Student: The target is a DUF2255 family protein from Actinomycetes: MSLLERTAVTPDAPELRAWTAAERELLDRAPLIRVAGVRDDATLRPFVLIGHVRVGPDELVRSLNGIGGTWYRGAVRTGRGEIDVDGRRIRVAFLPDAGREDEVDRALHARYGNDSGVRRMTSPRAREATLRVVPLV

The starting design is a 94-residue minibinder: MPSSIEFDPDDKEFLKAALEALEKAVEAGALKGFDPEEALKDKNKGLYEQFEKKKPTAESKKVIKELLEKEALKLPPGFASFLSQFAEDLLDDD

A model of the two together, with the target as the first chain:
Amino acid sequence: MSLLERTAVTPDAPELRAWTAAERELLDRAPLIRVAGVRDDATLRPFVLIGHVRVGPDELVRSLNGIGGTWYRGAVRTGRGEIDVDGRRIRVAFLPDAGREDEVDRALHARYGNDSGVRRMTSPRAREATLRVVPLV
Amino acid sequence: MPSSIEFDPDDKEFLKAALEALEKAVEAGALKGFDPEEALKDKNKGLYEQFEKKKPTAESKKVIKELLEKEALKLPPGFASFLSQFAEDLLDDD
Repeated sequence: MSLLERTAVTPDAPELRAWTAAERELLDRAPLIRVAGVRDDATLRPFVLIGHVRVGPDELVRSLNGIGGTWYRGAVRTGRGEIDVDGRRIRVAFLPDAGREDEVDRALHARYGNDSGVRRMTSPRAREATLRVVPLV
Repeated sequence: MPSSIEFDPDDKEFLKAALEALEKAVEAGALKGFDPEEALKDKNKGLYEQFEKKKPTAESKKVIKELLEKEALKLPPGFASFLSQFAEDLLDDD
């Protein structure tokens, strides 16, 4: 045990971390999660329900209304927020993720099937608004 | 050629509740010209496309949010996500 592991300074400078195995299992069991951006004054915006998929080590979400969607604009404004996974709140970063759209499309189809809802998740508008969700320390 | 659309029993029950909630929103004037019954007949494109073209009001947002809080796990995930995100676009606080 070390003093470095318990310093209070770390919470004031949010750093990215990997998803734990327990968090990945929780995410796998949740068909939808809730996501919200945080405002500059640290208040949380309203949650929305959203589909999510895993590509490699990364969890991805999409704004179905594109980059103009209200929740998306709130999320990218600060790049930070929270998700709620089956009642567990996790602080996260929202990072724009480009270049993997076809791989994300395939993962979305594998997880959710091929109905009209997935067609909205894989539309050109939604593809442009792909975010990687990365937990904060 | 007509297709036999097979619904999970939980899907049919939830879609009925969703139709009732949407009819209330239409009666309140929240979704002018929106026909919920016709939209639900074509689950692959009807509801999402018609809903996207409409401009729901704050009352329809309230109805949609209440529906999602009670029944989200019974909706196909794409429908639930679309409704949730669309409801937030109605009342952009920022």

Where do they meet?

Tutor: Every structure and outcome here is a computational prediction, not an assay result. The binder's fifth helix lies along the target strand containing Val48 and Leu49, also reaching target Leu64, Asn65, Thr70 and Trp71. Target Arg73 and Arg120 flank the site. Each mutant is compared with the parent, the best design so far.

Student: Binder Gln85 contacts target Val48 and hydrogen-bonds to Trp71 and the Leu64 backbone. How does Q85I rank against the parent?

Tutor: The parent is predicted to bind more strongly. The mutant has no reliable placement, perhaps because isoleucine's side chain cannot make those hydrogen bonds.

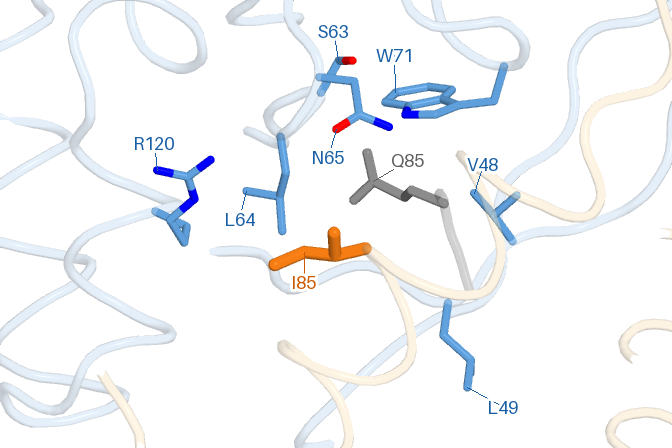
Q85I overlaid on the parent's pose near target Leu64 and Trp71, with the old side chain gray, the new orange and target residues blue. Each close-up shows one of several predicted models, with close polar atoms joined by dashes; the text goes by what most predictions agree on, which may be fewer bonds.

Student: Could Q85Y, at the same spot, strengthen binding?

Tutor: No, predicted binding falls, and the pose is uncertain. Tyrosine can hydrogen-bond, but its bulky ring probably cannot reproduce glutamine's geometry.

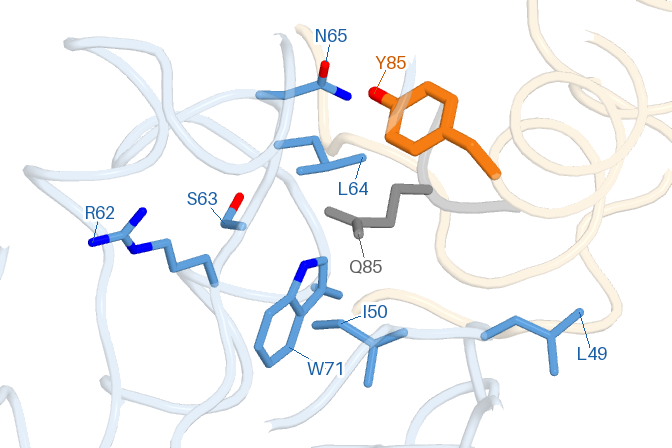
Q85Y overlaid on the parent's pose near target Leu64, Asn65 and Trp71.

Student: Binder Asp92 touches target Thr70 and forms a salt bridge with Arg73. How well does D92L bind?

Tutor: Less well, by prediction. No dependable pose emerges, but losing the charge that pairs with the arginine is a plausible cause.

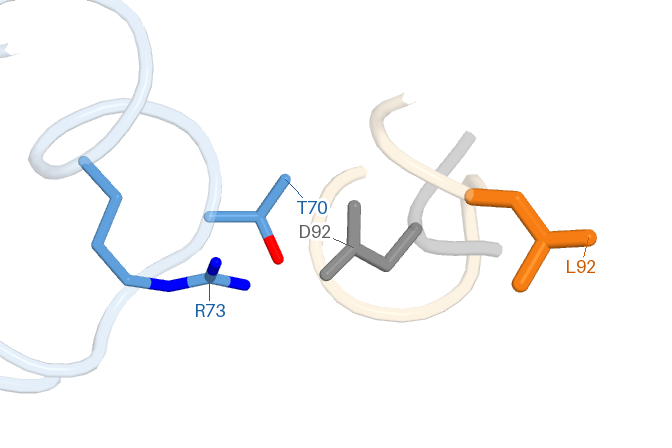
D92L beside target Thr70 and Arg73.

Student: Binder Leu68 rests against target Leu49. Does L68E compromise recognition?

Tutor: Yes, modelled recognition suffers, and the placement is unresolved. A carboxylate is probably a poor neighbor for that hydrophobic side chain.

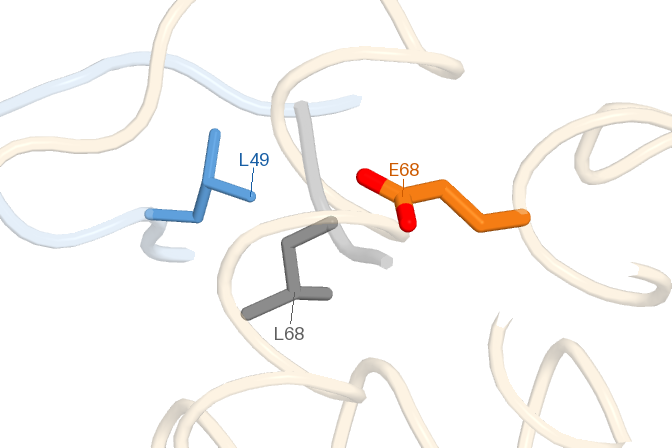
L68E overlaid on the parent's pose beside target Leu49.

Student: Binder Ala80 only grazes target Leu32 and Leu49. Which binds more strongly, A80I or the parent?

Tutor: The parent is expected to. The mutant cannot be placed confidently; despite the hydrophobic surroundings, isoleucine may be too large.

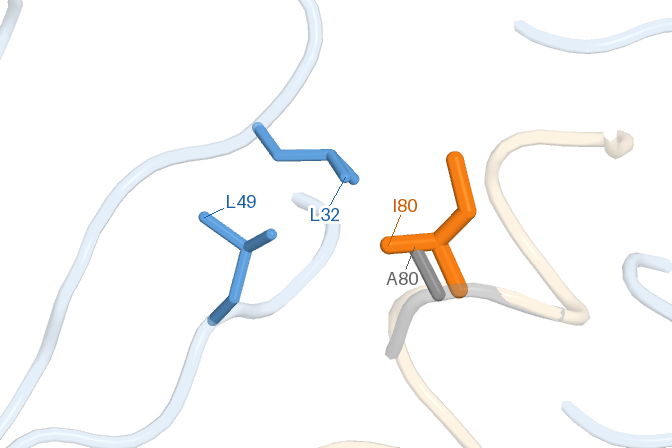
A80I beside target Leu32 and Leu49.

Student: Could the smaller A80V boost binding there?

Tutor: No, computed binding drops, again without a trustworthy pose. Both replacements branch near the backbone, so they may crowd the interface or suit the helix less than alanine.

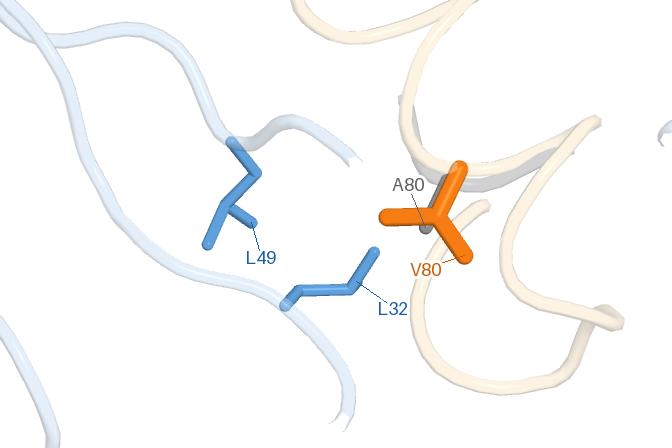
A80V beside target Leu32 and Leu49.

Student: Binder Pro76, just before the fifth helix, brushes target Asp115. How does P76L fare?

Tutor: It is predicted to bind less well, and its pose is unclear. So faint a contact explains little, though proline's rigidity may help position the helix.

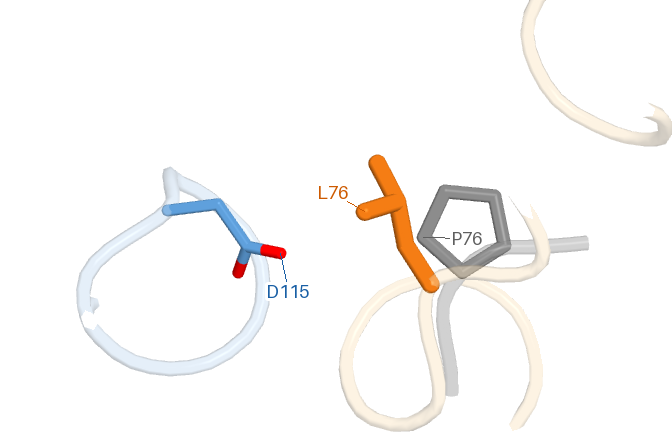
P76L near target Asp115.

Student: Binder Phe79, early in that helix, scarcely reaches target Ser116. Does F79L impair recognition?

Tutor: No, predicted recognition improves greatly, and this mutant becomes the parent. Leu79 lightly touches target Ser116, Gly117 and Arg120. Those contacts don't explain so large a gain; perhaps leucine lets the helix seat more comfortably.

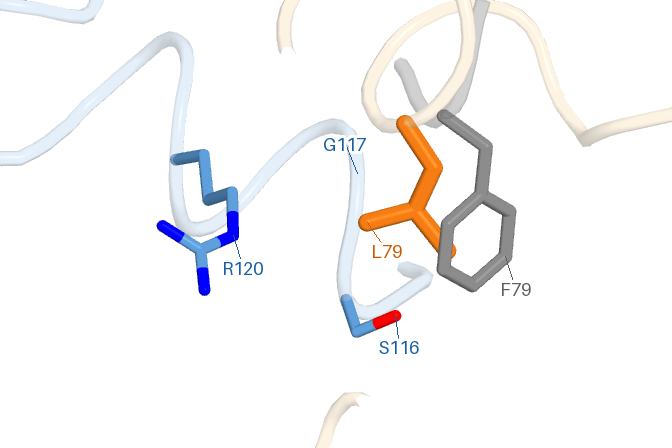
F79L near target Ser116, Gly117 and Arg120.

Student: Binder Ser84 lies against target Leu49 and hydrogen-bonds to its backbone. Where does S84I rank?

Tutor: Below the parent in predicted binding. Ile84 keeps the packing but loses the hydrogen bond, while binder Ser81 switches its own bond from the target's Leu49 backbone to Gly51. This strand seems to need polar partners for its backbone.

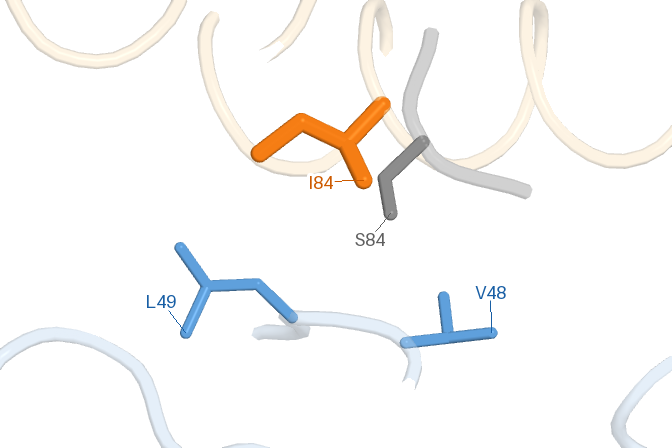
S84I beside target Val48 and Leu49.

Student: Binder Glu88 contacts target Pro46, Val48 and Thr70, and binder Asp89 hydrogen-bonds to target Asn65 and Thr70. Could E88Q and D89A, with L79I at the lightly touching position, boost binding?

Tutor: No, together they reduce predicted binding. Gln88 keeps only target Val48, Ala89 has no steady partner, and Ile79 no longer brushes target Arg120. The lost hydrogen bonds may matter, but no edit is isolated.

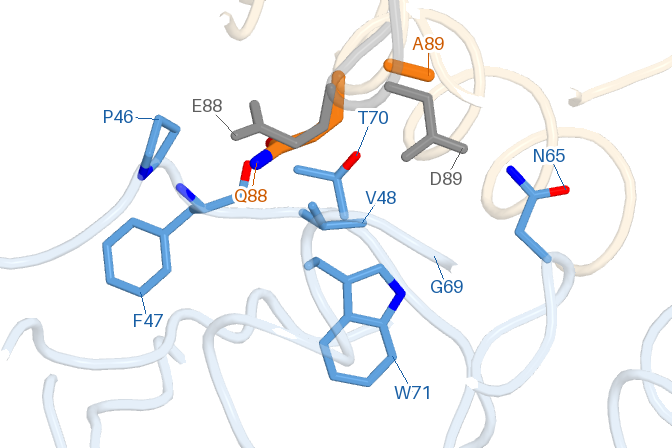
E88Q and D89A near target Pro46, Val48, Asn65 and Thr70.

Student: How well does E88K bind, changing only that glutamate against target Pro46, Val48 and Thr70?

Tutor: Far less well, the prediction says, with no settled pose. Glu88 has no salt bridge to lose, but a positive charge may be unwelcome at this arginine-rich site.

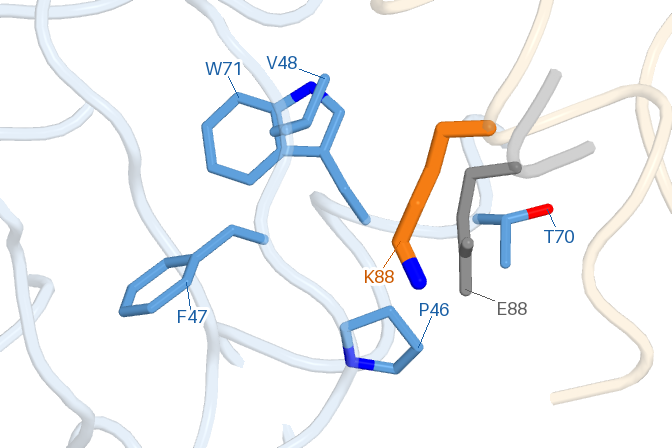
E88K near target Pro46, Val48 and Thr70.

Student: Binder Asp11, in a loop, forms a salt bridge with target Arg120. Does D11P compromise recognition?

Tutor: Yes, computed recognition weakens. Pro11 makes no lasting target contact; the missing charge or a constrained loop could be responsible.

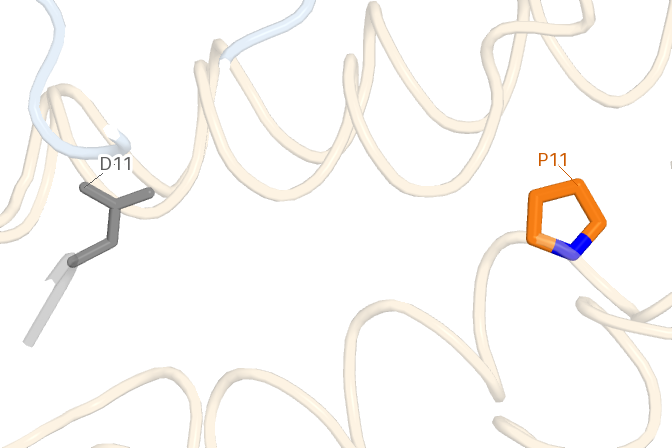
D11P, with the parent overlaid on the mutant's pose.

Student: Binder Glu69 and Leu73, in the fourth helix, touch target Leu49, and the glutamate pairs with target Arg34. Binder Phe82 meets target Leu64 and Arg120. How do E69D, L73K and F82V together rank?

Tutor: The parent is predicted to be stronger. Lys73 and Val82 keep those partners, but Asp69 loses both, and binder Asp11's salt bridge and Ser81's hydrogen bond disappear. Aspartate may be too short, though any of the edits could contribute.

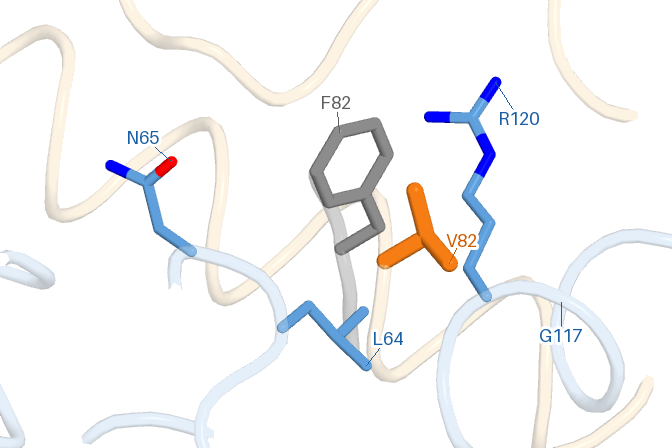
F82V near target Leu64 and Arg120.

Student: Binder Ser81 hydrogen-bonds to the target's Leu49 backbone. Could S81W strengthen binding?

Tutor: No, predicted binding falls sharply. Trp81 reaches target Ile50, Gly51, Leu108, Tyr112 and Met121, but the hydrogen bond goes, the pose shifts, and binder Glu69 and Leu73 leave target Leu49. The large ring apparently gains its contacts by displacing the binder.

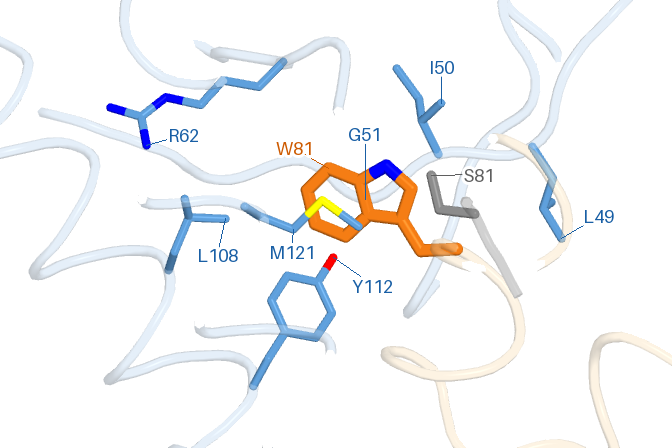
S81W among target Ile50, Gly51, Leu108, Tyr112 and Met121.

Student: Binder Lys65, in the fourth helix, just grazes target Pro46. How well does K65R bind?

Tutor: Better, by prediction, so it becomes the parent. Arg65 packs against target Pro46, and binder Ser81 gains contact with target Ile50. Arginine's flat end may offer the proline ring a broader surface.

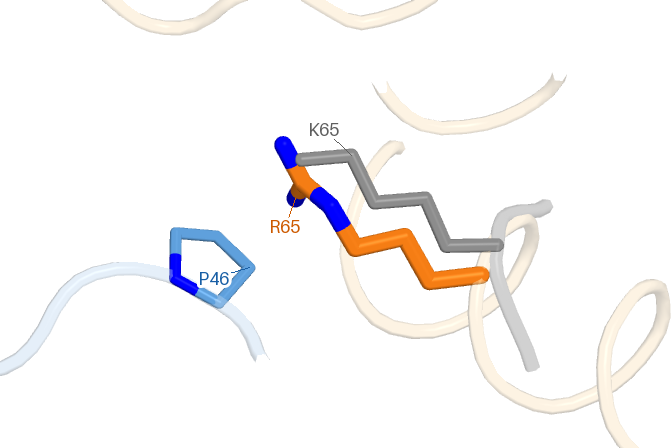
K65R beside target Pro46.

Student: In this parent, binder Lys54 and Leu68 have no steady target contact, and the terminal Asp94 skims target Arg45. Do K54N, L68F and D94W together harm recognition?

Tutor: No, modelled recognition improves, and all three are carried forward. Trp94 lies against target Arg45, Arg73, Gly74 and Arg77, with backbone hydrogen bonds to Arg39 and Arg45. Binder Asn54 and Phe68 make no steady contact. Aromatic rings pack well against arginines, making tryptophan a plausible contributor, but its effect is not isolated.

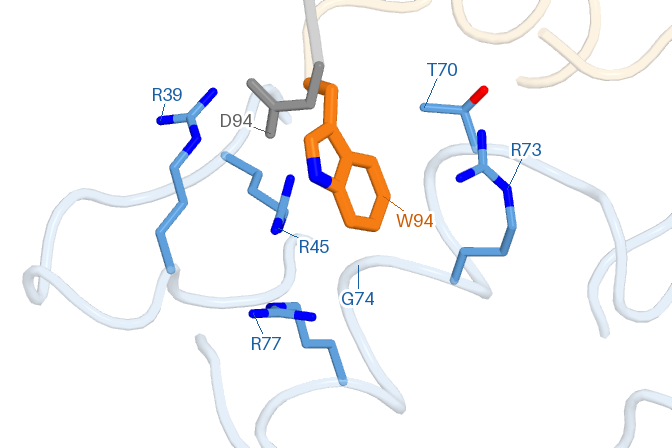
D94W among target Arg39, Arg45, Arg73, Gly74 and Arg77.

Student: Binder Asp93 touches target Pro46 and makes a backbone hydrogen bond to Arg39. Which is stronger, D93L or the parent?

Tutor: Neither; predicted binding is about equal, so the parent stays. Leu93 has no steady partner, and binder Trp94 loses its backbone bonds and its packing on target Arg45. Those contacts may be dispensable, or offset by new packing of binder Glu69 on target Arg34 and binder Asp92 on target Thr70.

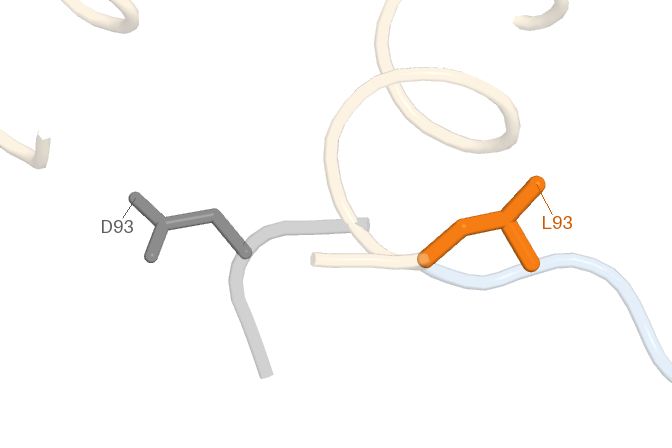
D93L, with the parent overlaid on the mutant's pose.

Student: Which design is best overall?

Tutor: The one carrying K54N, K65R, L68F, F79L and D94W. Its interface is confidently modelled, and it is predicted to bind far better than the start: MPSSIEFDPDDKEFLKAALEALEKAVEAGALKGFDPEEALKDKNKGLYEQFEKNKPTAESKKVIRELFEKEALKLPPGLASFLSQFAEDLLDDW

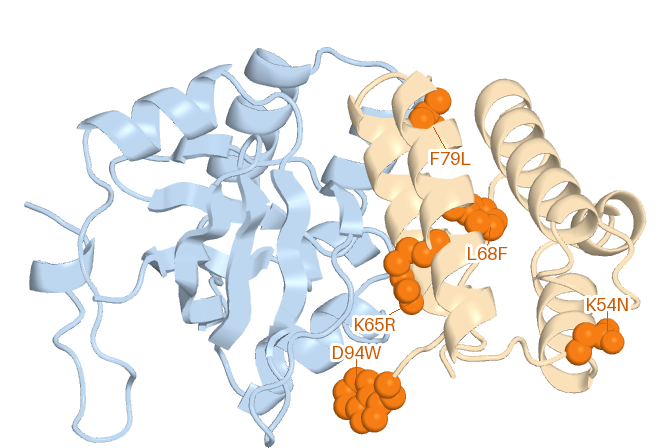
The final complex, with the target pale blue, the binder pale orange and side chains that differ from the start as orange spheres.

Student: What does this target want from a binder?

Tutor: The predictions favor a helix with well-fitted polar side chains: small Ser81 and Ser84 to bond with the target's Leu49 backbone, and Gln85 for target Leu64 and Trp71. They favor acidic residues at binder positions 11, 88 and 92, and, less certainly because those edits come in groups, at 69 and 89.

Around that center, they prefer binder Pro76, leucine over phenylalanine at 79, a small Ala80, a hydrophobic residue at 68 and Arg65 against target Pro46. A terminal tryptophan among the target's arginines may also help. They disfavor bulk at binder positions 80, 81 and 84, lysine at 88, and trading the central hydrogen bonds for hydrophobic surface.